Edits to an antibody Fv directed at a YpoC-like protein

The starting design was an antibody Fv modelled against a mostly helical face of a YpoC-like domain-containing protein from Robertmurraya.

Target: MNEFVRTVPKELKHSFFFPEDKITISPPMQGSDFQIPFMYEAAHFLGEEGLRPWDDPQHSIASLLQEWLNVKAVLQAEFAMRNTKAALNSMRKGSGLFVEFLHWTNNQPSILNPEIAYGDLHIKPVNIEERLQFIIERPNLFHSYMQLCELFVEQEKGYKKMIAMKNMKK

Starting design: VH: EVKLLESGPGLVAPSESLSITCTISGFSYTGGIVSWIRQPPGKGLEWLGVIPLGEDTFFNSLFKSRLSITRDNSKSQVFLEMDSLQTDDTAMYYCAKAGYTELIKYWGQGTSVTVSS VL: EIVMTQSPKFMSTSIGDRVNITCKATQNVEDDLTWYQQKPGQSPQALIFLVDKRQTGVPARFTGSGSGTDFTLTINNVKSEDLADYFCLQYYFAELTFGSGTKLEIK

In silico complex, binder last:
């Protein structure tokens, strides 16, 4: 697969998630790699072909949540060892995965600029704007990691409830 | 308004185990990030550990070998278990819930535990 | 391990005085510091979070300052109801650490 370093598209410009304003993508985007948050959004906004996870999100969300479990295990070790520099990088990744999970659950691509889009979300944690802003502003904080874990659990409960209701009476 | 209530045994014999239940009620949430803290008589506060909704706990390293913190989210309850109690484990035991900006914001009333024969 | 040391351990003051209680960390905890007040016979209550932000209902005479390793709680115009133990807490690191505590008495 050919990898291309691209300037981050307008919709994804964000000083926390893309401090260097660059992202690496490998068009056409296949559904097999969820290690880099916003890869699928970036390819989409840049006009490249590939998977759009938000259009049929069940498989992609399952893969994203598996990657979150990997990141969470790393974060737990990093915070237990007080490795705040490594925790920053892992918190950026974990927070990005959460933002994708939030939007894909609601059948939308993530939009991060001028601000993270919350407006049309049916399924979201309580007070998501304040909670996520705190995490992004203080990503090295142990409490931010605890809140990120909370957000994933809350969103997963809402997602599973939606899937269960969709499967009823069909 | 968030309310927390600790319920414990009051008296525990040396070498035995402690179980305390924290029941959480109030406006906002059925669960959340809960810490356990203790205060020996006339002394300061000791943080014991924390459990989020996902149950990935962190413990104070001094107590880690004899602590278990678990939860039942369907009942909005968090449990503290501590093994091999000695007289210096006599303390007021608190559960506390996080706010959005601070890890320990809402405190229970505490439950007194005395370790004595 | 991180240690949070408060000074003074004990302080006796008069109504109307200005009181400074310090909290010193052995490592940089950024701005992740909360102050608690524990009145006699009560559970602790959060007073100030993120170094200098007052909790709802906390009088303006309570102020916080500092960053990194050195933090101060200031009580201006002390009142009889301020008789309490005061504790700082760092929550930057996974092993949360309370300060050693300051007992404030009113003459």
């Amino acid at each position: 697969m050919n990898e291309f370093v691209r300037t981050v598209p307008k919709e994804l410009k964000h000083s926390f998630f893309f401090p260097e304003d660059k992202i690496t993508i490998s068009p056409p985007m296949q559904g097999s790699d969820f290690q880099i948050p916003f890869m699928y959004e970036a390819a989409h906004f840049l006009g490249e072909e590939g998977l759009r996870p938000w259009d049929d999100p069940q498989h992609s969300i399952a893969s994203l949540l598996q990657e979150w479990l990997n990141v969470k295990a790393v974060l737990q070790a990093e915070f237990a060892m007080r490795n705040t520099k490594a925790a920053l990088n892992s918190m950026r990744k974990g927070s990005g995965l959460f933002v994708e999970f939030l939007h894909w659950t609601n059948n939308q691509p993530s939009i991060l600029n001028p601000e993270i889009a919350y407006g049309d979300l049916h399924i979201k944690p309580v007070n998501i704007e304040e909670r996520l802003q705190f995490i992004i502003e203080r990503p090295n904080l142990f409490h931010s990691y605890m809140q990120l874990c909370e957000l994933f659990v809350e969103q997963e409960k809402g997602y599973k409830k939606m899937i269960a209701m969709k499967n009823m009476k069909k | 308004e968030v309310k927390l209530l600790e319920s414990g045994p009051g008296l525990v014999a040396p070498s035995e185990s402690l179980s305390i239940t924290c029941t959480i009620s109030g406006f906002s949430y059925t669960g959340g990030i809960v810490s356990w803290i203790r205060q020996p008589p006339g002394k300061g506060l000791e943080w014991l550990g924390v459990i989020p909704l996902g149950e990935d706990t962190f413990f104070n390293s001094l107590f880690k070998s004899r602590l278990s913190i678990t939860r039942d989210n369907s009942k909005s309850q968090v449990f503290l278990e501590m093994d091999s109690l000695q007289t210096d484990d006599t303390a007021m035991y608190y559960c506390a819930k996080a706010g959005y900006t601070e890890l320990i914001k809402y405190w229970g009333q505490g439950t007194s535990v005395t370790v004595s024969s | 391990e991180i240690v949070m040391t408060q000074s003074p351990k004990f302080m006796s003051t008069s109504i109307g005085d200005r009181v400074n209680i310090t909290c010193k960390a052995t490592q940089n905890v950024e701005d992740d510091l909360t102050w608690y007040q524990q009145k006699p016979g009560q559970s602790p209550q959060a007073l100030i979070f993120l170094v200098d932000k007052r909790q709802t209902g906390v009088p303006a005479r309570f102020t916080g300052s500092g960053s990194g390793t050195d933090f101060t709680l200031t009580i201006n115009n002390v009142k009889s109801e301020d008789l309490a133990d005061y504790f700082c807490l760092q929550y930057y690191f996974a092993e949360l650490t309370f300060g050693s505590g300051t007992k404030l008495e009113i003459k």

All structures and binding outcomes described here were predicted by a model, and none was measured. Numbering runs sequentially along each chain; binder residues are marked VH or VL, and unmarked residues are the target's.

At the centre, VH Val50, Phe58 and Leu103 joined VL Ala94 and Leu96 around the target's Phe142. The third VH loop hydrogen-bonded to His143 through its backbone, while salt bridges linked VH Asp56 to Lys72 and VL Glu95 to Arg82.

1. VH Gly32Ala + VH Gly99Thr replaced one glycine that grazed Glu150 and another whose backbone bonded to His143. Predicted affinity was essentially unchanged, and the start remained the working design. Both contacts survived, suggesting room for these small side chains.

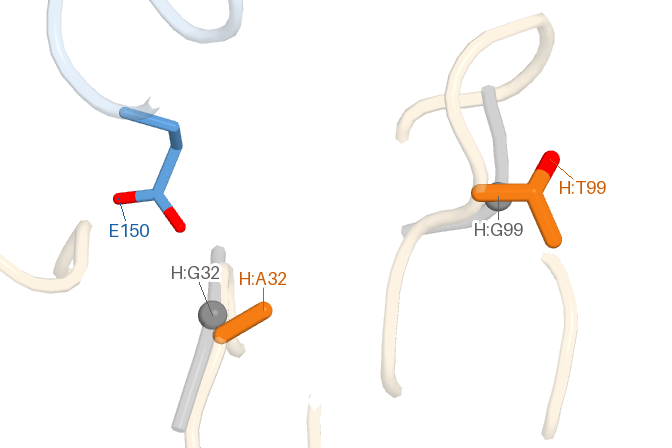
VH Gly99Thr and VH Gly32Ala are shown with Glu150, with old side chains gray, new ones orange and target residues blue. These views use one predicted model apiece and draw its polar contacts as dashes; the text follows the consensus of the predictions, so the two can differ.

2. VH Gly54Trp + VH Ala98Thr altered a glycine lightly touching Glu150 and Val153 and an alanine brushing His143. By the model, binding was about as likely as before, and neither edit was kept. The tryptophan lay against Glu150, Val153 and Lys157, but the pose shifted and VH Ile33 lost contacts, perhaps cancelling the gain.

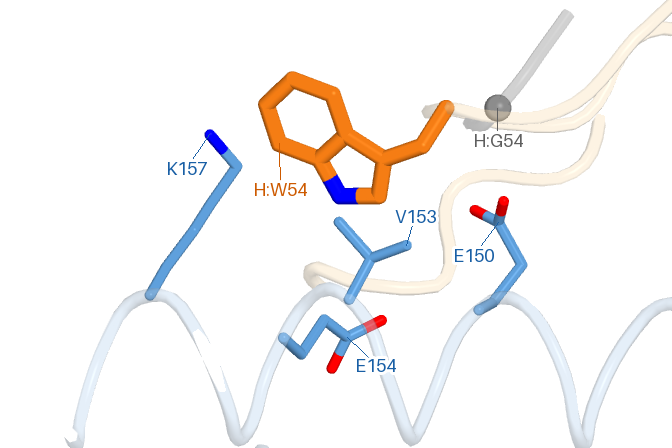
VH Gly54Trp is shown with Glu150, Val153, Glu154 and Lys157, the old binder overlaid on the new pose.

3. VH Gly32Phe + VH Val50Leu enlarged the glycine near Glu150 and a valine resting on Phe142. Predicted affinity fell. The phenylalanine's backbone bonded to Glu150, but the leucine only skimmed Phe142, and VH Thr57 lost its backbone bond to Gln76. Either larger residue may have disturbed the fit.

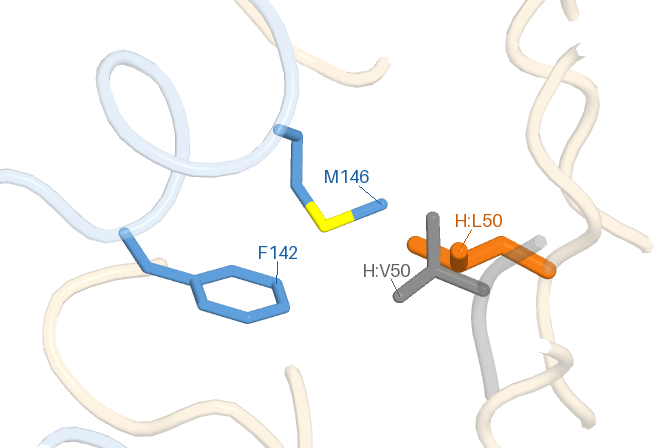
VH Val50Leu is shown with Phe142 and Met146.

4. VH Gly32Tyr + VL Ala94Val changed the same glycine and an alanine set against Phe79 and Phe142. This variant was expected to be a much weaker binder. The new residues made similar contacts, but backbone bonds from VH Leu53 to Glu150 and VH Thr57 to Gln76 disappeared, possibly because added bulk displaced the second VH loop.

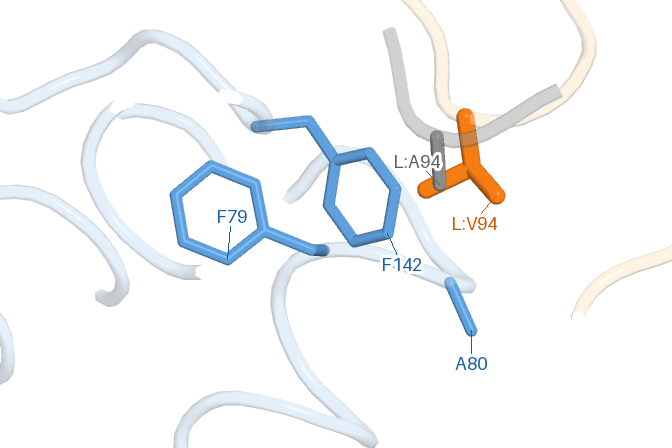
VL Ala94Val is shown with Phe79, Ala80 and Phe142.

5. VH Gly32Thr + VH Ile33Val edited that glycine and its neighbour, which covered Met146, Gln147 and Glu150. Predicted affinity fell sharply. The threonine's backbone bonded to Glu150, but the shorter valine missed Gln147, and VH Leu53 stopped packing against Glu150. Variant 1 had tolerated both losses, so the contacts left the drop unexplained.

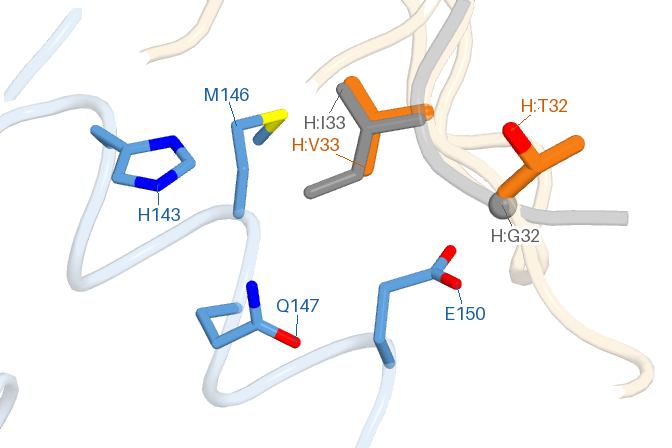
VH Ile33Val and VH Gly32Thr are shown with His143, Met146, Gln147 and Glu150.

6. VH Pro52Asp + VH Ala98Leu replaced a proline lying on Met146 and the alanine near His143. The pair was predicted to be harmful. The aspartate formed a salt bridge with Lys72, while the leucine made only glancing contacts. Losing the proline's packing and the VH Leu53 bond to Glu150 may have outweighed the new charge pair.

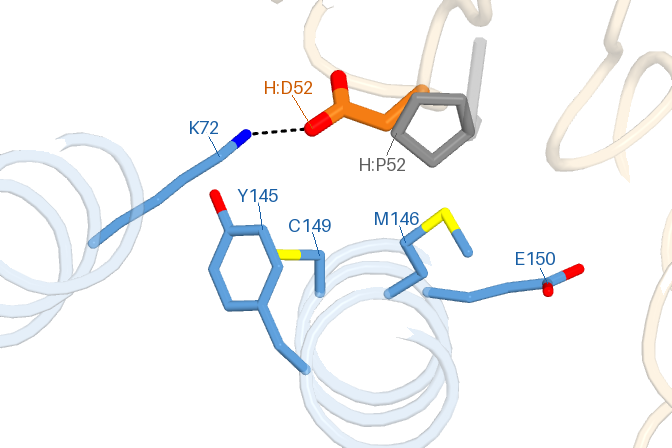
VH Pro52Asp is shown with Lys72, Met146 and Glu150.

7. VH Ile33Glu + VH Asp56Thr changed the isoleucine over Met146, Gln147 and Glu150 and the aspartate paired with Lys72. By the model, the variant was far less likely to bind. The glutamate bonded to Gln147 but sat close to Glu150, and the threonine touched Gln76 instead of Lys72. Like-charge repulsion and the missing salt bridge were both plausible causes.

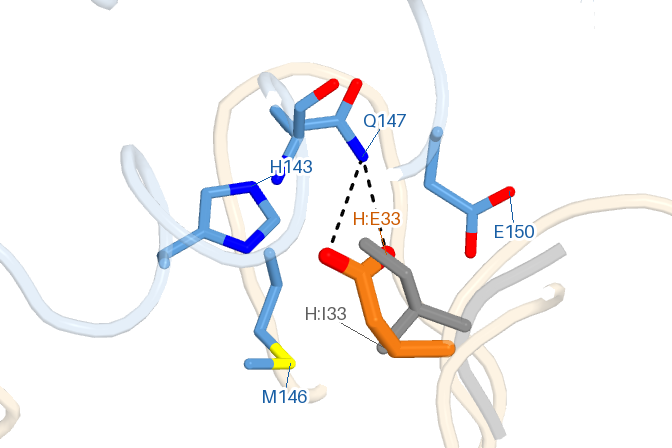
VH Ile33Glu is shown with His143, Met146, Gln147 and Glu150.

8. VH Tyr100Glu + VL Tyr92Gln removed two tyrosines, the first contacting Asn127, Arg131 and His143, the second Thr84 and Phe142. The edits were predicted to be harmless, though no improvement, and were not kept. The glutamate retained all three partners, whereas the glutamine's contacts were faint. A new salt bridge from VL Asp31 to Arg138 may have compensated.

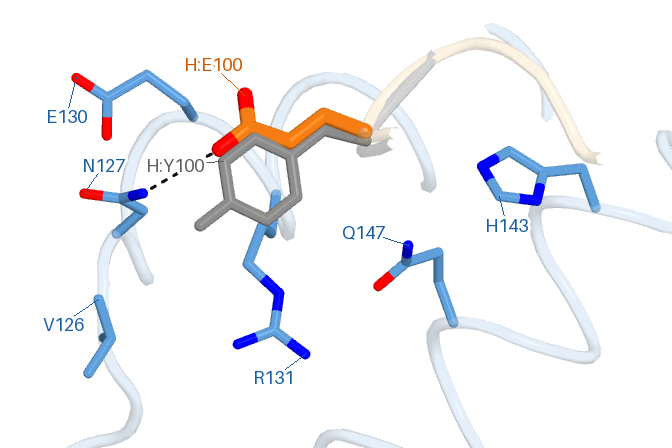
VH Tyr100Glu is shown with Asn127, Arg131 and His143.

9. VH Gly54Asp + VL Ala94Pro replaced the glycine near Glu150 and Val153 and the alanine against Phe79 and Phe142. Predicted affinity rose, and this variant became the working design. The aspartate formed a salt bridge with Lys72, and the proline kept both aromatic partners, although VH Thr57 and VH Phe58 lost some contacts. Charge pairing, a stiffer VL loop or both could have been responsible.

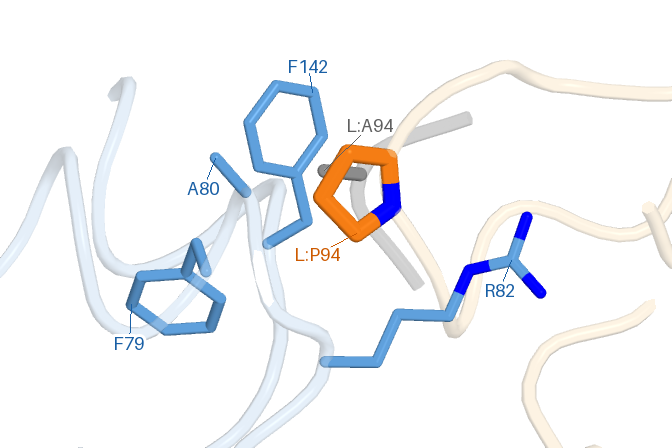
VL Ala94Pro is shown with Phe79, Ala80, Arg82 and Phe142.

10. VH Gly32Pro + VH Thr101Ala altered the glycine grazing Glu150 and a threonine resting on Phe134. Together they were expected to reduce affinity greatly. Both contacts persisted, offering no explanation, though proline may have restricted a backbone that needed flexibility.

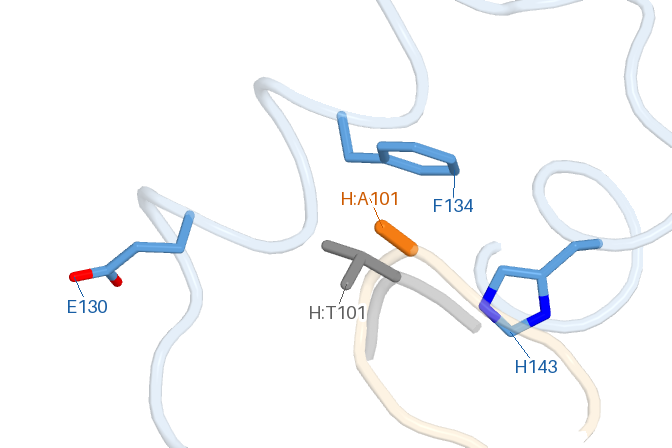
VH Thr101Ala is shown with Glu130, Phe134 and His143.

11. VH Asp56Gly + VH Gly99Thr removed one of two aspartates now paired with Lys72 and changed the glycine bonded to His143. The variant was expected to be a stronger binder and became the working design. The backbones of VH Gly56 and VH Thr57 bonded to Gln76, VH Asp54 settled against Lys72, and VH Thr99 kept the His143 bond. One aspartate may have sufficed for Lys72, with glycine letting the loop relax, although neither edit was tested alone.

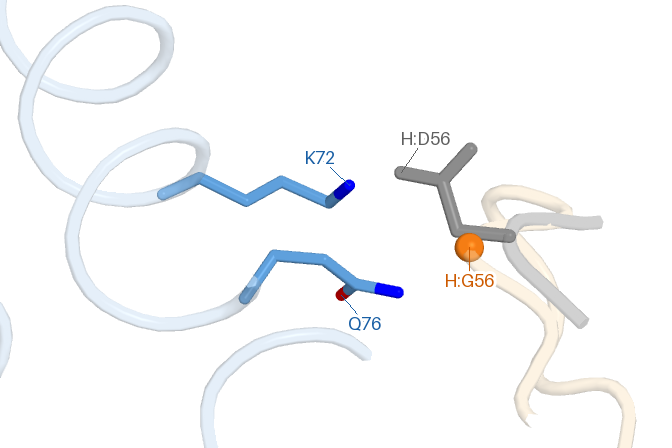
VH Asp56Gly is shown with Lys72 and Gln76.

12. VH Thr30Ser + VL Tyr91Phe edited a threonine with no lasting target contact and a tyrosine that now only brushed Leu141 and Phe142. Predicted affinity held about level, and the working design stayed as it was. The serine remained unengaged, while the phenylalanine packed against Leu141 and His143, apparently adding little.

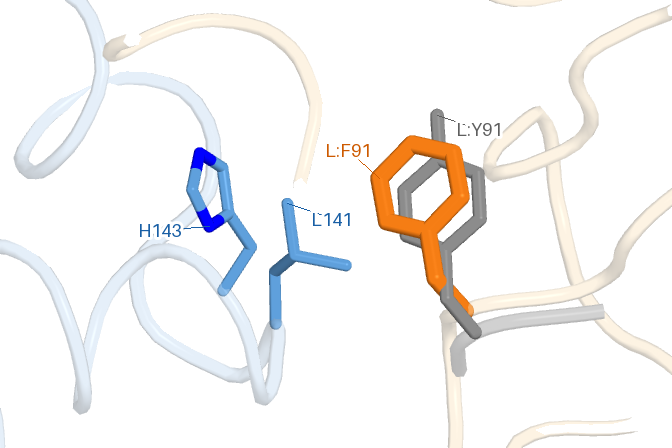
VL Tyr91Phe is shown with Leu141 and His143.

13. VH Phe58Ala + VH Tyr100His changed two aromatic residues. The phenylalanine touched Gln76, Phe79, Ala80, Phe142, Tyr145 and Met146, and the tyrosine now lay against Glu130, Arg131, Phe134 and Gln147. The model rated binding less likely. The alanine had no stable partner, and the histidine missed Gln147. Emptying a hydrophobic patch was a plausible cost, but its share could not be separated.

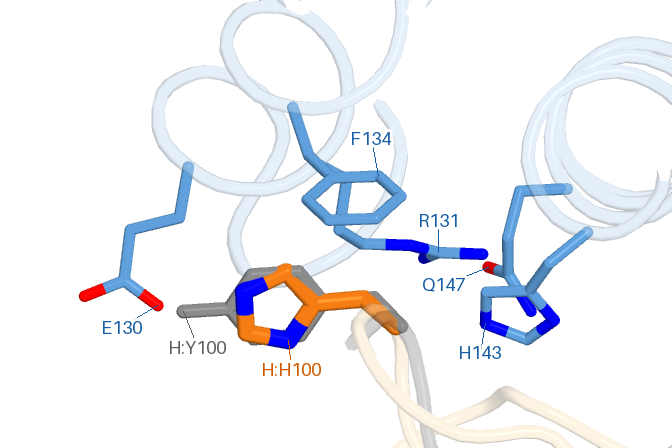
VH Tyr100His is shown with Glu130, Arg131, Phe134, His143 and Gln147.

14. VH Tyr100His + VL Tyr91Phe changed the same VH tyrosine and the VL tyrosine beside Leu141 and Phe142. Predicted affinity fell. The histidine kept the backbone bond to His143 but lost Phe134 and Gln147. Because the phenylalanine packed as in variant 12, where it was tolerated, the smaller histidine was the likelier cause.

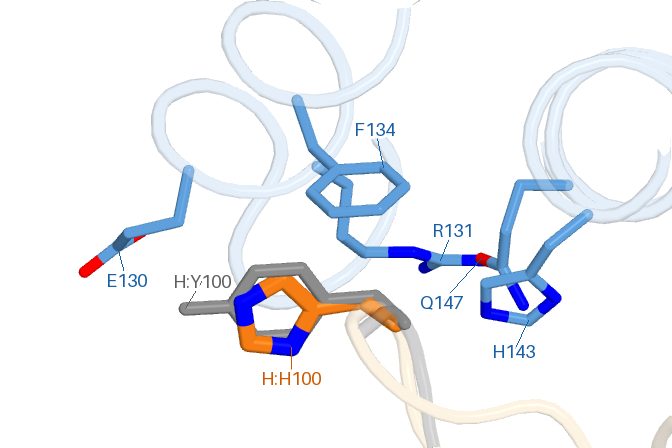
VH Tyr100His is drawn with Glu130, Arg131, Phe134, His143 and Gln147.

15. VH Tyr100Phe + VL Asp31Leu removed the hydroxyl from the tyrosine reaching Gln147 and replaced an aspartate paired with Arg138. The combination was predicted to be harmful. The phenylalanine lost Gln147, the leucine could not form the salt bridge, and VH Leu53 lost its bond to Glu150. Any of these losses may have mattered.

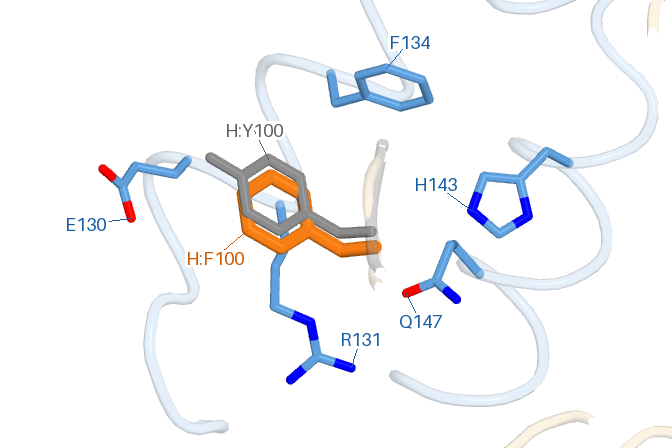
VH Tyr100Phe is shown with Glu130, Arg131, Phe134, His143 and Gln147.

16. VH Leu53Val + VH Leu103Ala shortened two leucines, one against Glu150 and Val153, the other against Phe142 and His143. A weaker binder was expected. The valine kept its packing but lost the backbone bond to Glu150, and the alanine no longer reached Phe142. The shorter side chains probably left the interface looser.

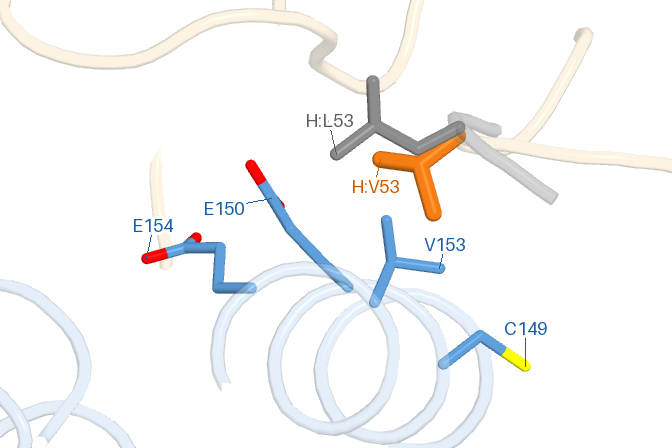
VH Leu53Val is shown with Cys149, Glu150, Val153 and Glu154.

The best design by prediction was variant 11, which carried VH Gly54Asp + VH Asp56Gly + VH Gly99Thr + VL Ala94Pro. Its interface was modelled with confidence, and it was expected to bind more strongly than the start.

Final design: VH: EVKLLESGPGLVAPSESLSITCTISGFSYTGGIVSWIRQPPGKGLEWLGVIPLDEGTFFNSLFKSRLSITRDNSKSQVFLEMDSLQTDDTAMYYCAKATYTELIKYWGQGTSVTVSS VL: EIVMTQSPKFMSTSIGDRVNITCKATQNVEDDLTWYQQKPGQSPQALIFLVDKRQTGVPARFTGSGSGTDFTLTINNVKSEDLADYFCLQYYFPELTFGSGTKLEIK

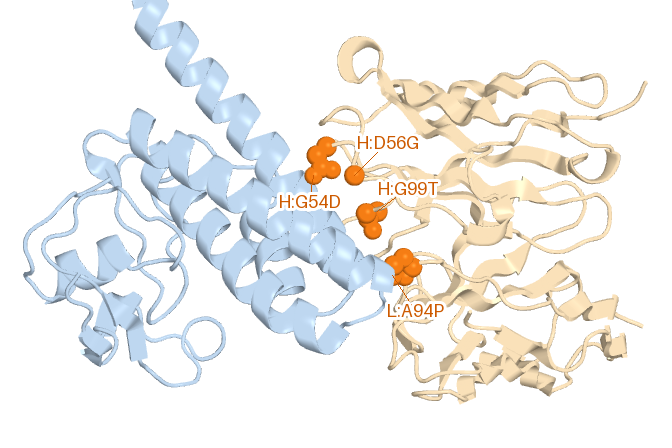
The final complex is shown with the target pale blue, the binder pale orange and side chains that differ from the start as orange spheres.

Because edits came in pairs, the preferences of single positions remained inferences. The predictions favored a hydrophobic centre over Phe79, Phe142 and Met146, built from an aromatic ring at VH 58, aliphatic side chains at VH 33, 50 and 103, and prolines at VH 52 and VL 94. Around it, they favored acidic residues facing basic ones: VH Asp54 at Lys72, VL Asp31 and VL Asp32 at Arg138, and VL Glu95 at Arg82. Backbone bonds completed the site, from VH Leu53 to Glu150, VH Gly56 and VH Thr57 to Gln76, and the third VH loop to His143. Tyrosine appeared preferable to histidine or phenylalanine at VH 100, although glutamate was tolerated in the starting design. The predictions disfavored variants that put anything larger than alanine at VH 32, placed an acid at VH 33 beside Glu150, or trimmed the central hydrophobic side chains.